# Editing a minibinder against an AhpC/TSA family antioxidant protein

The target, from Aerococcaceae, perhaps one domain of the protein: MSVQEVKFKGEPIEVKGDQPQVGQAAPDAKLTNSKGEKVQLSDVLKDKVTIISVIPNVLTRTCELQTKQFADKTKDKGYQYITVSRNSVDEFNQWNEENELDVNTYSDLDKEFGKAYGLDIDLMDAPLLARSVFVVDKDGEIKYSQIVPEVSEEPDYEPALAAADAL

The starting binder, 78 residues long: SLRFTAKTNEGKVEEFENHFKDTLAHNPRRFRKLVQKAREGEDPEEVGKQFRFFFVDLEISMENLVKDAERLMELLAQ

This is the structural model for those sequences.
């Protein structure tokens, strides 16, 4: 059992399921890309070093900062950055347009990602994903993970970037 | 939260001003979309949750801006 204590504004919330551990294969999941197409995460990750940035809701300030920080810090790197949340394709596309960005976004509409990664939370009566970051190598192995202990706070960017840089 | 990088006090004040503007840049449009959903009679329970999320997020943003302002004042006093 890998129930990590997570809080929202200092109050404990339940994270359902078990998170994958460093050294394990990144679980596969069906996601929906920015074009509305269903894709397998394993195909997205294949032969690439990837930072997977997981956010509860891209239309909130902390999620915007996380997404913008990773987008900026990975811009000139040789590895992939993707963002995953329960946001709809339209919400992600609106967000990219508003911010004049082209972040690679994936919507967990089928809820497979949250289940496979043990990241399901209920945040103010909405079924969302706990804030987290994963770094996956070219062979699909998890090399870094952080489940952010306070949902309203940003993740640690530098350890994730350092892990990706080393691959 | 805002990390100040400018070397001068004037630069730090400008960084804070730009951060404030960026923090609130999309709120009016996003709020208007929620109001429009309510006027159109979309699922009231879901729209109500979206309003709650919007204002809770705004509250967190304002709390962080207060902390950022306090940090700015500490730096300016140096």
């Amino acid at each position: 059992m890998s129930v990590q204590e997570v809080k929202f504004k200092g109050e404990p919330i339940e994270v359902k399921g078990d998170q994958p551990q460093v050294g394990q294969a990144a679980p596969d999941a069906k996601l929906t890309n920015s074009k509305g197409e269903k894709v397998q995460l394993s195909d997205v990750l294949k032969d690439k070093v990837t930072i997977i940035s997981v956010i509860p809701n891209v239309l909130t300030r902390t999620c915007e900062l996380q997404t913008k920080q990773f987008a900026d810090k990975t811009k000139d790197k040789g590895y992939q950055y993707i963002t995953v949340s329960r946001n709809s394709v339209d919400e992600f596309n609106q967000w990219n347009e508003e911010n004049e960005l082209d972040v690679n976004t994936y919507s967990d509409l089928d809820k497979e990602f949250g289940k496979a990664y043990g990241l399901d939370i209920d945040l103010m009566d909405a079924p969302l994903l706990a804030r987290s970051v994963f770094v996956v190598d070219k062979d699909g192995e998890i090399k870094y993970s952080q489940i952010v202990p306070e949902v309203s706070e940003e993740p640690d960017y530098e350890p994730a970037l350092a892990a990706a840089d080393a691959l | 939260s805002l990390r100040f990088t400018a070397k001068t006090n004037e630069g730090k004040v400008e960084e804070f001003e730009n951060h404030f503007k960026d923090t609130l840049a999309h709120n009016p449009r996003r709020f208007r979309k929620l109001v429009q959903k309510a006027r159109e009679g979309e699922d009231p329970e879901e729209v109500g949750k979206q309003f709650r999320f919007f204002f809770v997020d705004l509250e967190i943003s304002m709390e962080n801006l207060v902390k950022d302002a306090e940090r700015l004042m500490e730096l300016l006093a140096q």

Two binder helices cover the site. Helix 1 faces a charged region of the target, around Arg61, Glu64 and Glu98. Helix 2 lies across a greasier patch, formed by target Phe8, Leu123, Met124 and Leu128. Every structure and binding effect here is a computer prediction, not a measurement. We compare each mutant with the reference, the best design so far.

## Lys33Gln, Lys49Phe, Ile60Glu

Together, Lys33Gln, Lys49Phe and Ile60Glu give a large predicted loss. No reliable pose emerges. In the reference, Lys33 hydrogen-bonds to target Gln94, Lys49 to the backbone of target Asp125, and Ile60 packs against target Phe8. A charge beside that ring may be costly, but we cannot separate the edits.

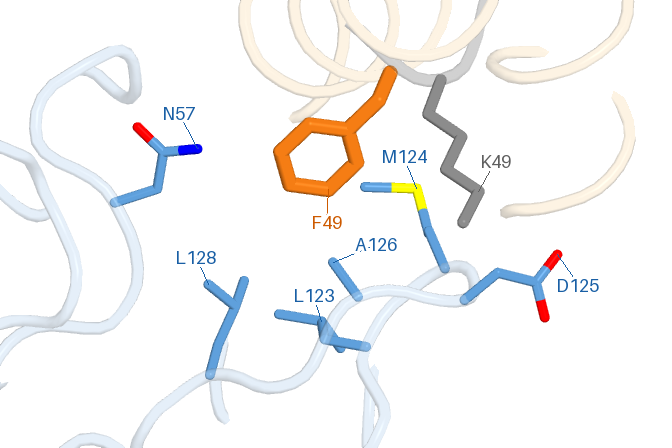
Lys49Phe near target Met124 and Asp125, with the old side chain gray, the new one orange and target residues blue. Only one of the repeated predictions is pictured each time, with dashes for its possible hydrogen bonds; the text follows the consensus of the predictions, so the two can differ.

## Lys33Phe, Phe53Leu, Ser61Thr

The mutant with Lys33Phe, Phe53Leu and Ser61Thr is inferior by the score. On helix 2, Phe53 fills the target's Leu123, Met124, Ala126 and Leu128 patch, whereas the smaller leucine rests only on target Thr60. Phe33 cannot keep the hydrogen bond to target Gln94. Thr61 adds packing on target Arg61, apparently too little to compensate.

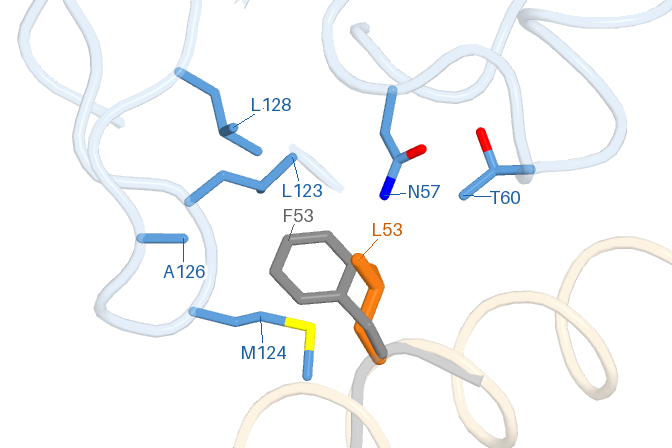
Phe53Leu among target Thr60, Leu123, Met124 and Leu128.

## Arg30Gln, Arg52His, Val56Ala

We get a predicted loss from Arg30Gln, Arg52His and Val56Ala. All three side chains shorten. Gln30 gives up salt bridges to target Glu64 and Glu98, His52 gives up one to target Asp125, and Ala56 no longer reaches target Phe8. The lost reach may outweigh a few new contacts elsewhere.

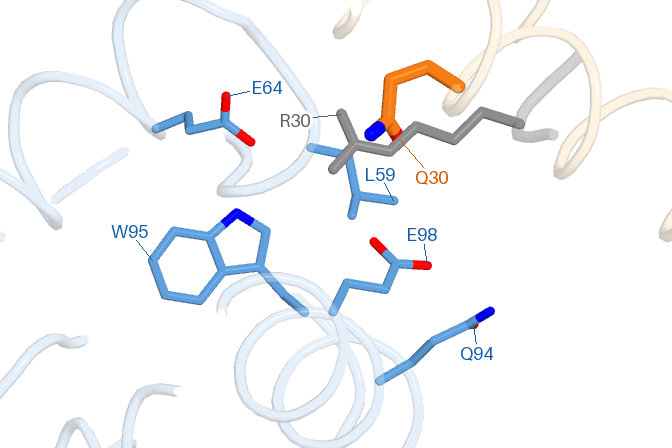
Arg30Gln beside target Leu59, Glu64 and Glu98.

## His19Phe, Asn27Phe, Lys37Arg

With His19Phe, Asn27Phe and Lys37Arg, all on helix 1, we get a predicted gain. His19 only grazes target Arg61, but phenylalanine packs on target Leu65, a natural hydrophobic partner. Arg37 finds a salt bridge to target Glu91 where lysine has no steady contact, and Phe27 brushes target Arg61.

The unedited His26 also trades its hydrogen bond to target Asn99 for bonds to target Glu64 and the Leu59 backbone. Any of this may contribute. All three edits enter the reference.

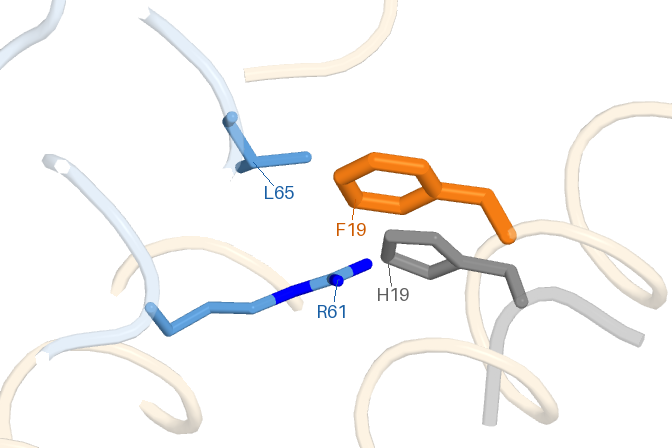
His19Phe near target Arg61 and Leu65.

## Phe19Tyr, Thr23Val, Phe53Glu

Combining Phe19Tyr, Thr23Val and Phe53Glu makes a mutant inferior by the score. Tyr19 loosens the packing on target Leu65. Valine has threonine's shape without its hydroxyl, so the hydrogen bond to target Arg61 disappears. Glu53 bonds to target Asn57, but covers less of the hydrophobic patch and brings a charge to it.

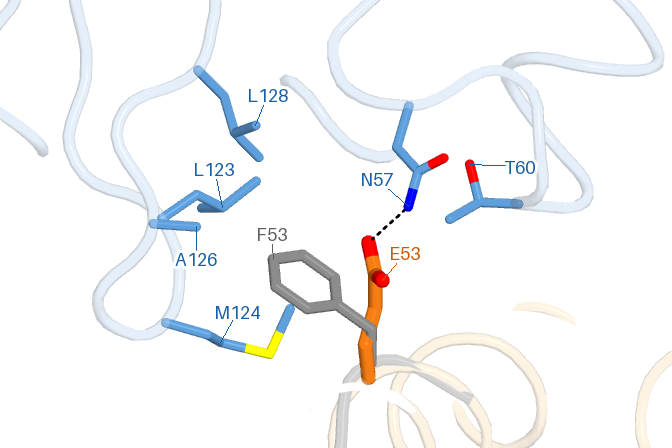
Phe53Glu among target Asn57, Thr60 and Met124.

## Asp22Trp, Thr23Gly, Asp57Glu

A large predicted loss follows Asp22Trp, Thr23Gly and Asp57Glu. The complex has no dependable pose. All three original residues meet target Arg61: Asp22 lightly, Thr23 through a hydrogen bond, and Asp57 through a bond to its backbone. Disturbing them together may unseat the binder, and glycine also tends to weaken a helix.

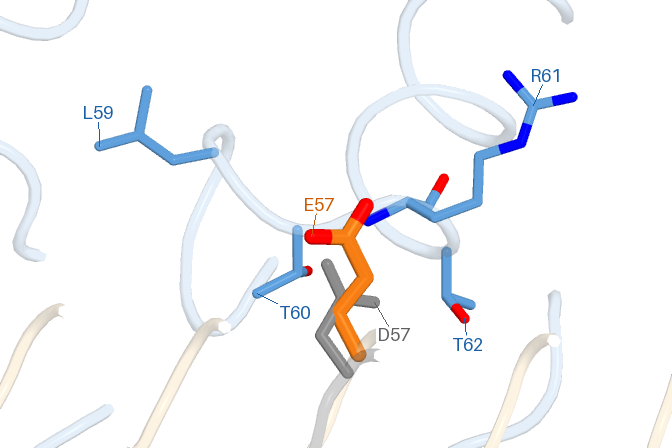
Asp57Glu beside target Thr60 and Arg61.

## Phe19Tyr, Phe53Ile, Asp57Glu

The mutant carrying Phe19Tyr, Phe53Ile and Asp57Glu is far inferior by the score. Its placement is too uncertain to read contacts. Glutamate keeps the charge of Asp57 but is one carbon longer, which may spoil the fit to the target backbone. Replacing the Phe53 ring with branched isoleucine is another suspect.

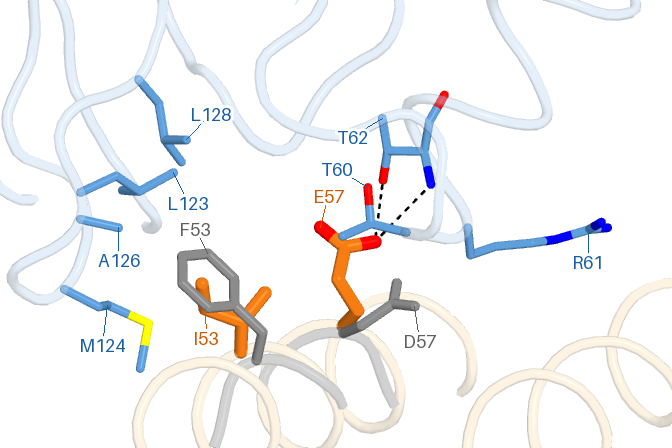
Asp57Glu and Phe53Ile near target Thr60, Arg61, Met124 and Leu128.

## Thr23Asn, His26Arg, Phe27Gln

For Thr23Asn, His26Arg and Phe27Gln, the result is a predicted loss. Asn23 keeps the hydrogen bond to target Arg61, while Gln27 drifts out of contact. Arg26 forms a salt bridge with target Glu64, but loses histidine's backbone bond and packing, and sits near positive target Arg61 and Lys68. That repulsion may cancel the bridge's benefit.

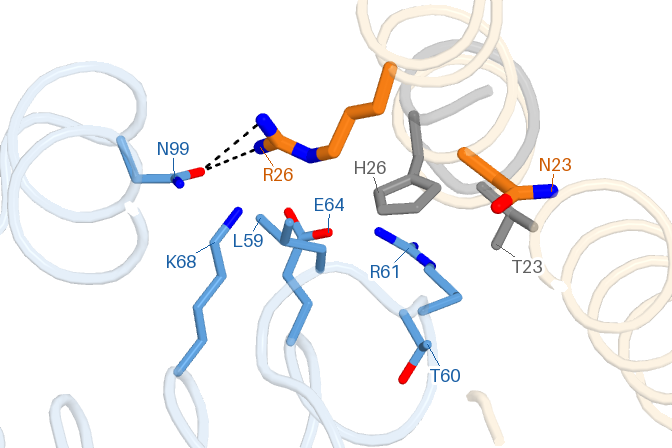
His26Arg and Thr23Asn near target Arg61, Glu64 and Lys68.

## Asp57His, Glu59Gln, Ser61Gln

Asp57His, Glu59Gln and Ser61Gln produce a large predicted loss. The model cannot place this mutant with confidence. The edits remove two negative charges from helix 2: Asp57, which bonds to the target's Arg61 backbone, and Glu59, which pairs with target Lys9. Both could matter, as could the added bulk at binder position 61.

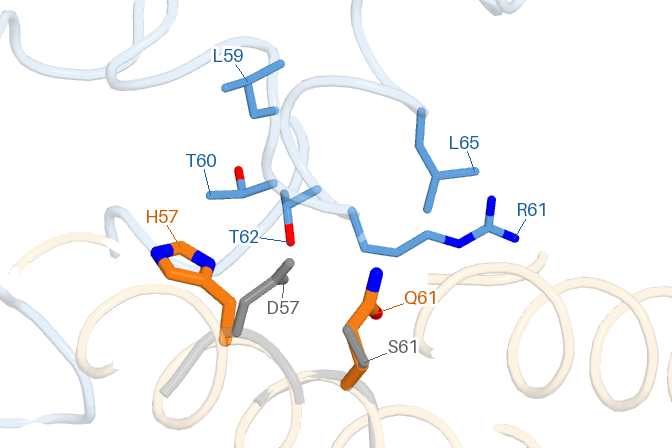
Asp57His and Ser61Gln near target Thr60, Arg61 and Leu65.

## Thr23Ala, Arg29His, Glu59Arg

By the score, the mutant with Thr23Ala, Arg29His and Glu59Arg is inferior. Ala23 touches target Arg61 without a hydrogen bond. Arg29 bridges target Glu64 and Glu98, while histidine engages only Glu98. Reversing the charge at binder position 59 ends the pairing with target Lys9. The weaker polar network probably explains the result.

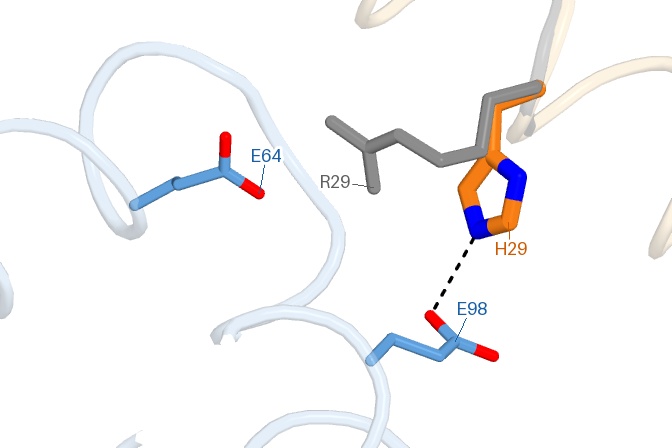
Arg29His beside target Glu64 and Glu98.

## Ser1Arg, Phe53Asn, Ser61Glu

Here Ser1Arg, Phe53Asn and Ser61Glu add up to a large predicted loss. We have no trustworthy pose. Ser1 bonds to target Glu154 through its own backbone, and Ser61 hardly touches the target. That makes the small, polar Asn53, replacing a ring on the hydrophobic patch, the likeliest cause, though it is not tested alone.

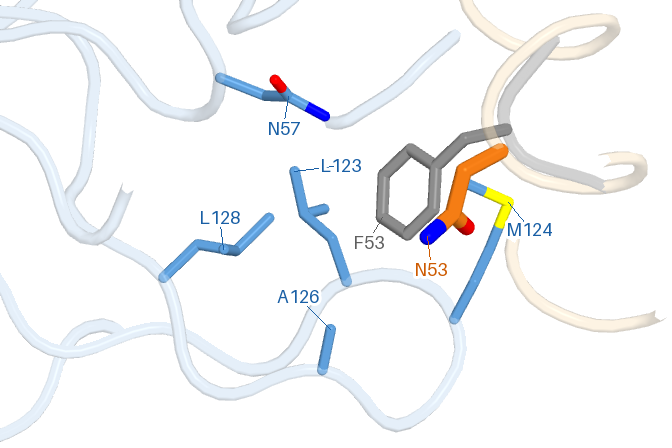
Phe53Asn near target Leu123, Met124 and Leu128.

## His26Asn, Arg29Tyr, Ser61Arg

His26Asn, Arg29Tyr and Ser61Arg leave the mutant far inferior by the score. No convincing complex forms. In the reference, His26 and Arg29 both engage target Glu64, so that network may unravel. The binder's new arginine could also be repelled by the target's Arg61.

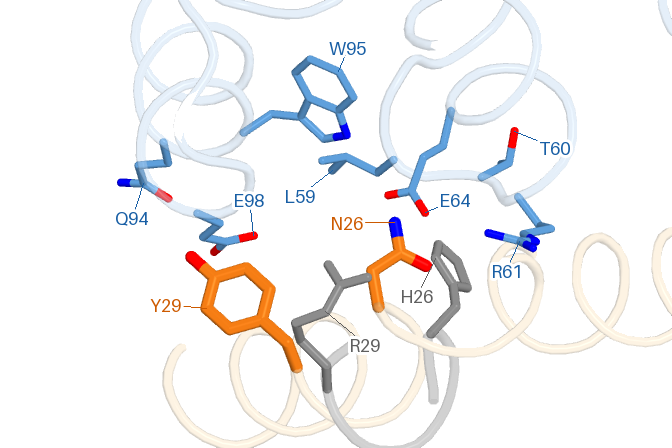
His26Asn and Arg29Tyr near target Leu59, Glu64 and Glu98.

## Arg30Val, Lys33Leu, Phe53Met

Arg30Val, Lys33Leu and Phe53Met yield a predicted gain. Val30 loses arginine's backbone hydrogen bond but still packs on target Leu59. Lys33, by now barely in contact, gives way to a leucine that packs on target Gln94.

Met53 keeps target Met124 and Leu128, and exchanges Leu123 and Ala126 for Asn57 and Thr60. A long, flexible, nonpolar chain may fit this uneven surface well, although the credit belongs to the set. We carry all three forward.

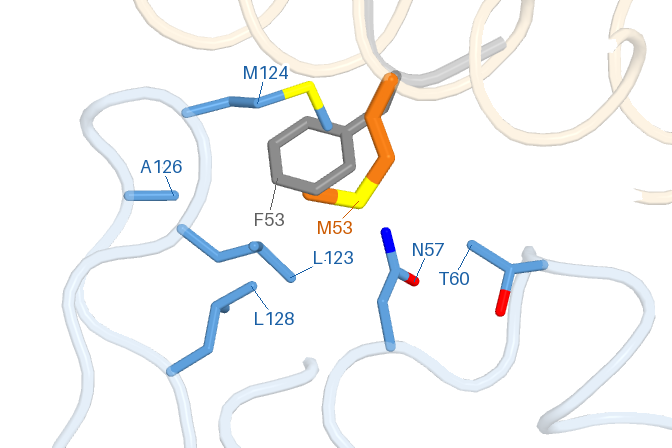
Phe53Met among target Asn57, Thr60, Met124 and Leu128.

## Ser1Pro

Ser1Pro leaves the score essentially level. The terminal backbone hydrogen bond to target Glu154 fades to a light touch, suggesting that it contributes little. The reference keeps serine.

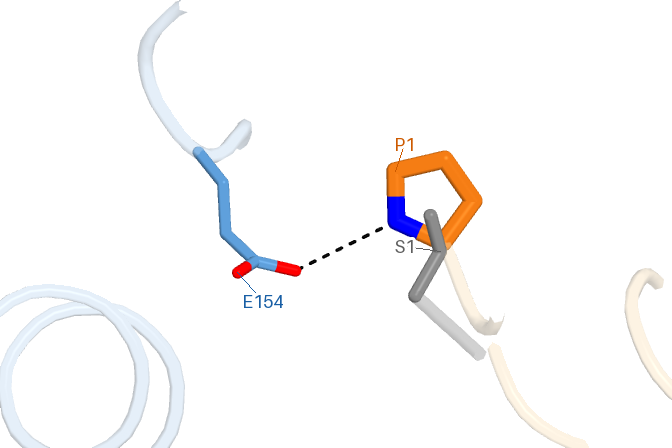
Ser1Pro beside target Glu154.

## Lys49Asn

With Lys49Asn there is no clear predicted change. Lysine bonds to the backbone of target Asp125, and asparagine to that of neighboring Met124. One hydrogen bond seems to substitute for the other, so the positive charge looks dispensable. Lysine stays.

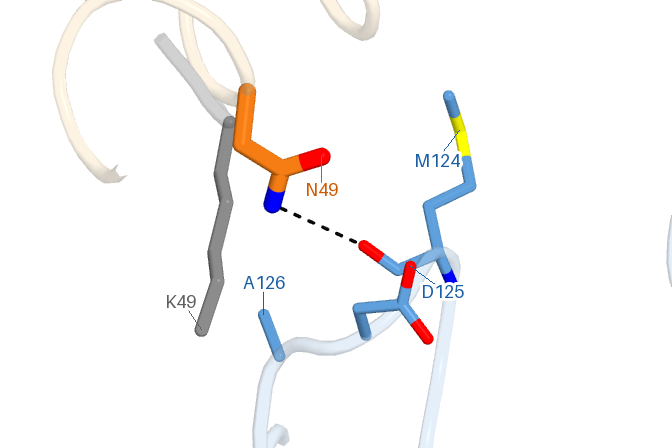
Lys49Asn beside target Met124 and Asp125.

## Pro28Leu

The Pro28Leu mutant is superior by the score. Neither residue makes steady contact with the target, so direct contacts do not explain this. Proline lacks the backbone NH that a helix uses, and leucine may let helix 1 settle better. Consistent with that, neighboring Phe27 now packs on target Arg61, although Leu33 leaves target Gln94. This mutant becomes the reference.

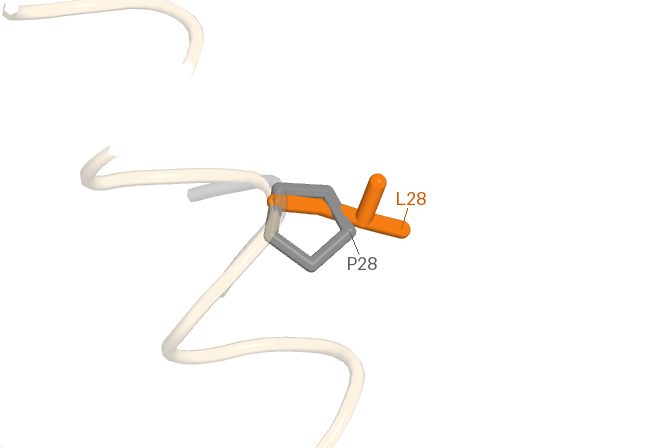
Pro28Leu, with no target residue close enough to draw.

## Ser1Asn, Thr23Val, Glu59Gln

From Ser1Asn, Thr23Val and Glu59Gln comes a predicted loss. Asn1 preserves the backbone bond to target Glu154. Val23, however, cannot bond to target Arg61, and Gln59 reduces the salt bridge with target Lys9 to a hydrogen bond. Phe19 also slips off target Leu65. New salt bridges elsewhere apparently do not make up the difference.

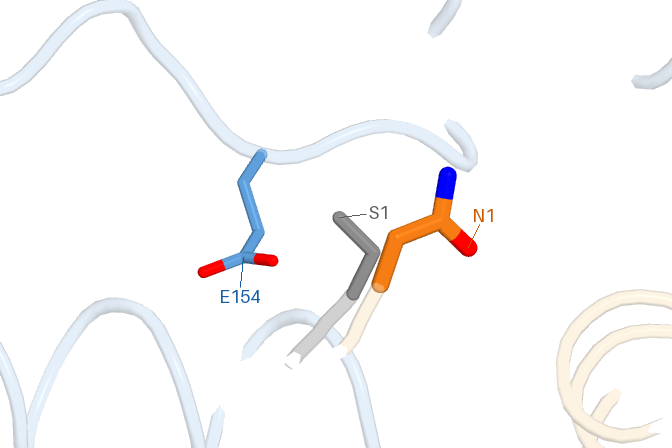
Ser1Asn beside target Glu154.

## Lys49Tyr, Arg52Leu, Asp57Glu

Lys49Tyr, Arg52Leu and Asp57Glu give a large predicted loss. Tyr49 and Leu52 both pack on target Met124, and the tyrosine swaps the target's Asp125 backbone for that of Leu123. Glu57 still touches target Thr60 but loses the bond to the Arg61 backbone, while Met53 leaves Thr60. Extra packing apparently cannot replace that precise fit.

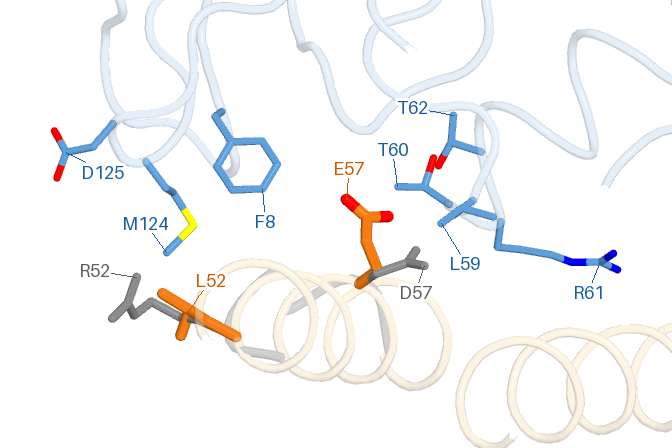
Asp57Glu and Arg52Leu near target Thr60, Arg61 and Met124.

## What this target wants

The best design is the Pro28Leu mutant, which also carries His19Phe, Asn27Phe, Arg30Val, Lys33Leu, Lys37Arg and Phe53Met. It is far superior to the start by the score, and its predicted interface is confident.

Its sequence: SLRFTAKTNEGKVEEFENFFKDTLAHFLRVFRLLVQRAREGEDPEEVGKQFRMFFVDLEISMENLVKDAERLMELLAQ

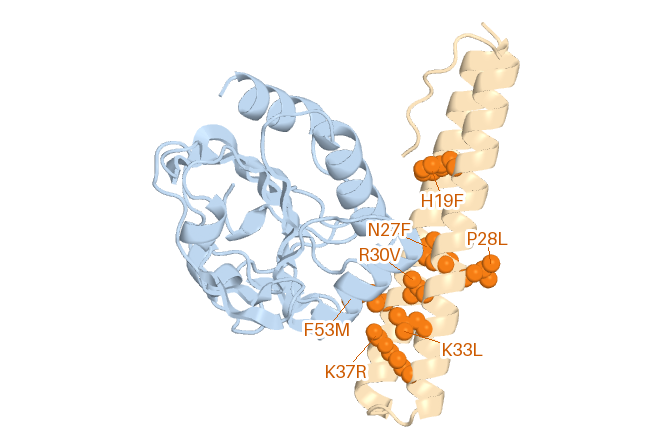
The final complex, with the target pale blue, the binder pale orange and the changed side chains as orange spheres.

On helix 2, the predictions favor a short aspartate at binder position 57, bonded to the target's Arg61 backbone. Every mutant replacing it shows a large predicted loss, though always alongside other edits. They also favor a long nonpolar side chain at 53, as in methionine or phenylalanine, with Val56 and Ile60 against target Phe8 and Glu59 opposite target Lys9. Binder positions 1 and 49 tolerate some change.

On helix 1, they favor Thr23 and His26 for hydrogen bonds around target Arg61, with Arg29 and Arg37 pairing with target Glu64 and Glu91. Nonpolar groups complete this face: Phe19 on target Leu65, Phe27 on target Arg61 and Leu33, in the final model, on target Leu59.

The predictions argue against proline at binder position 28, polar or charged side chains at 53, added positive charge near target Arg61 or Lys9, and even a conservative lengthening of Asp57.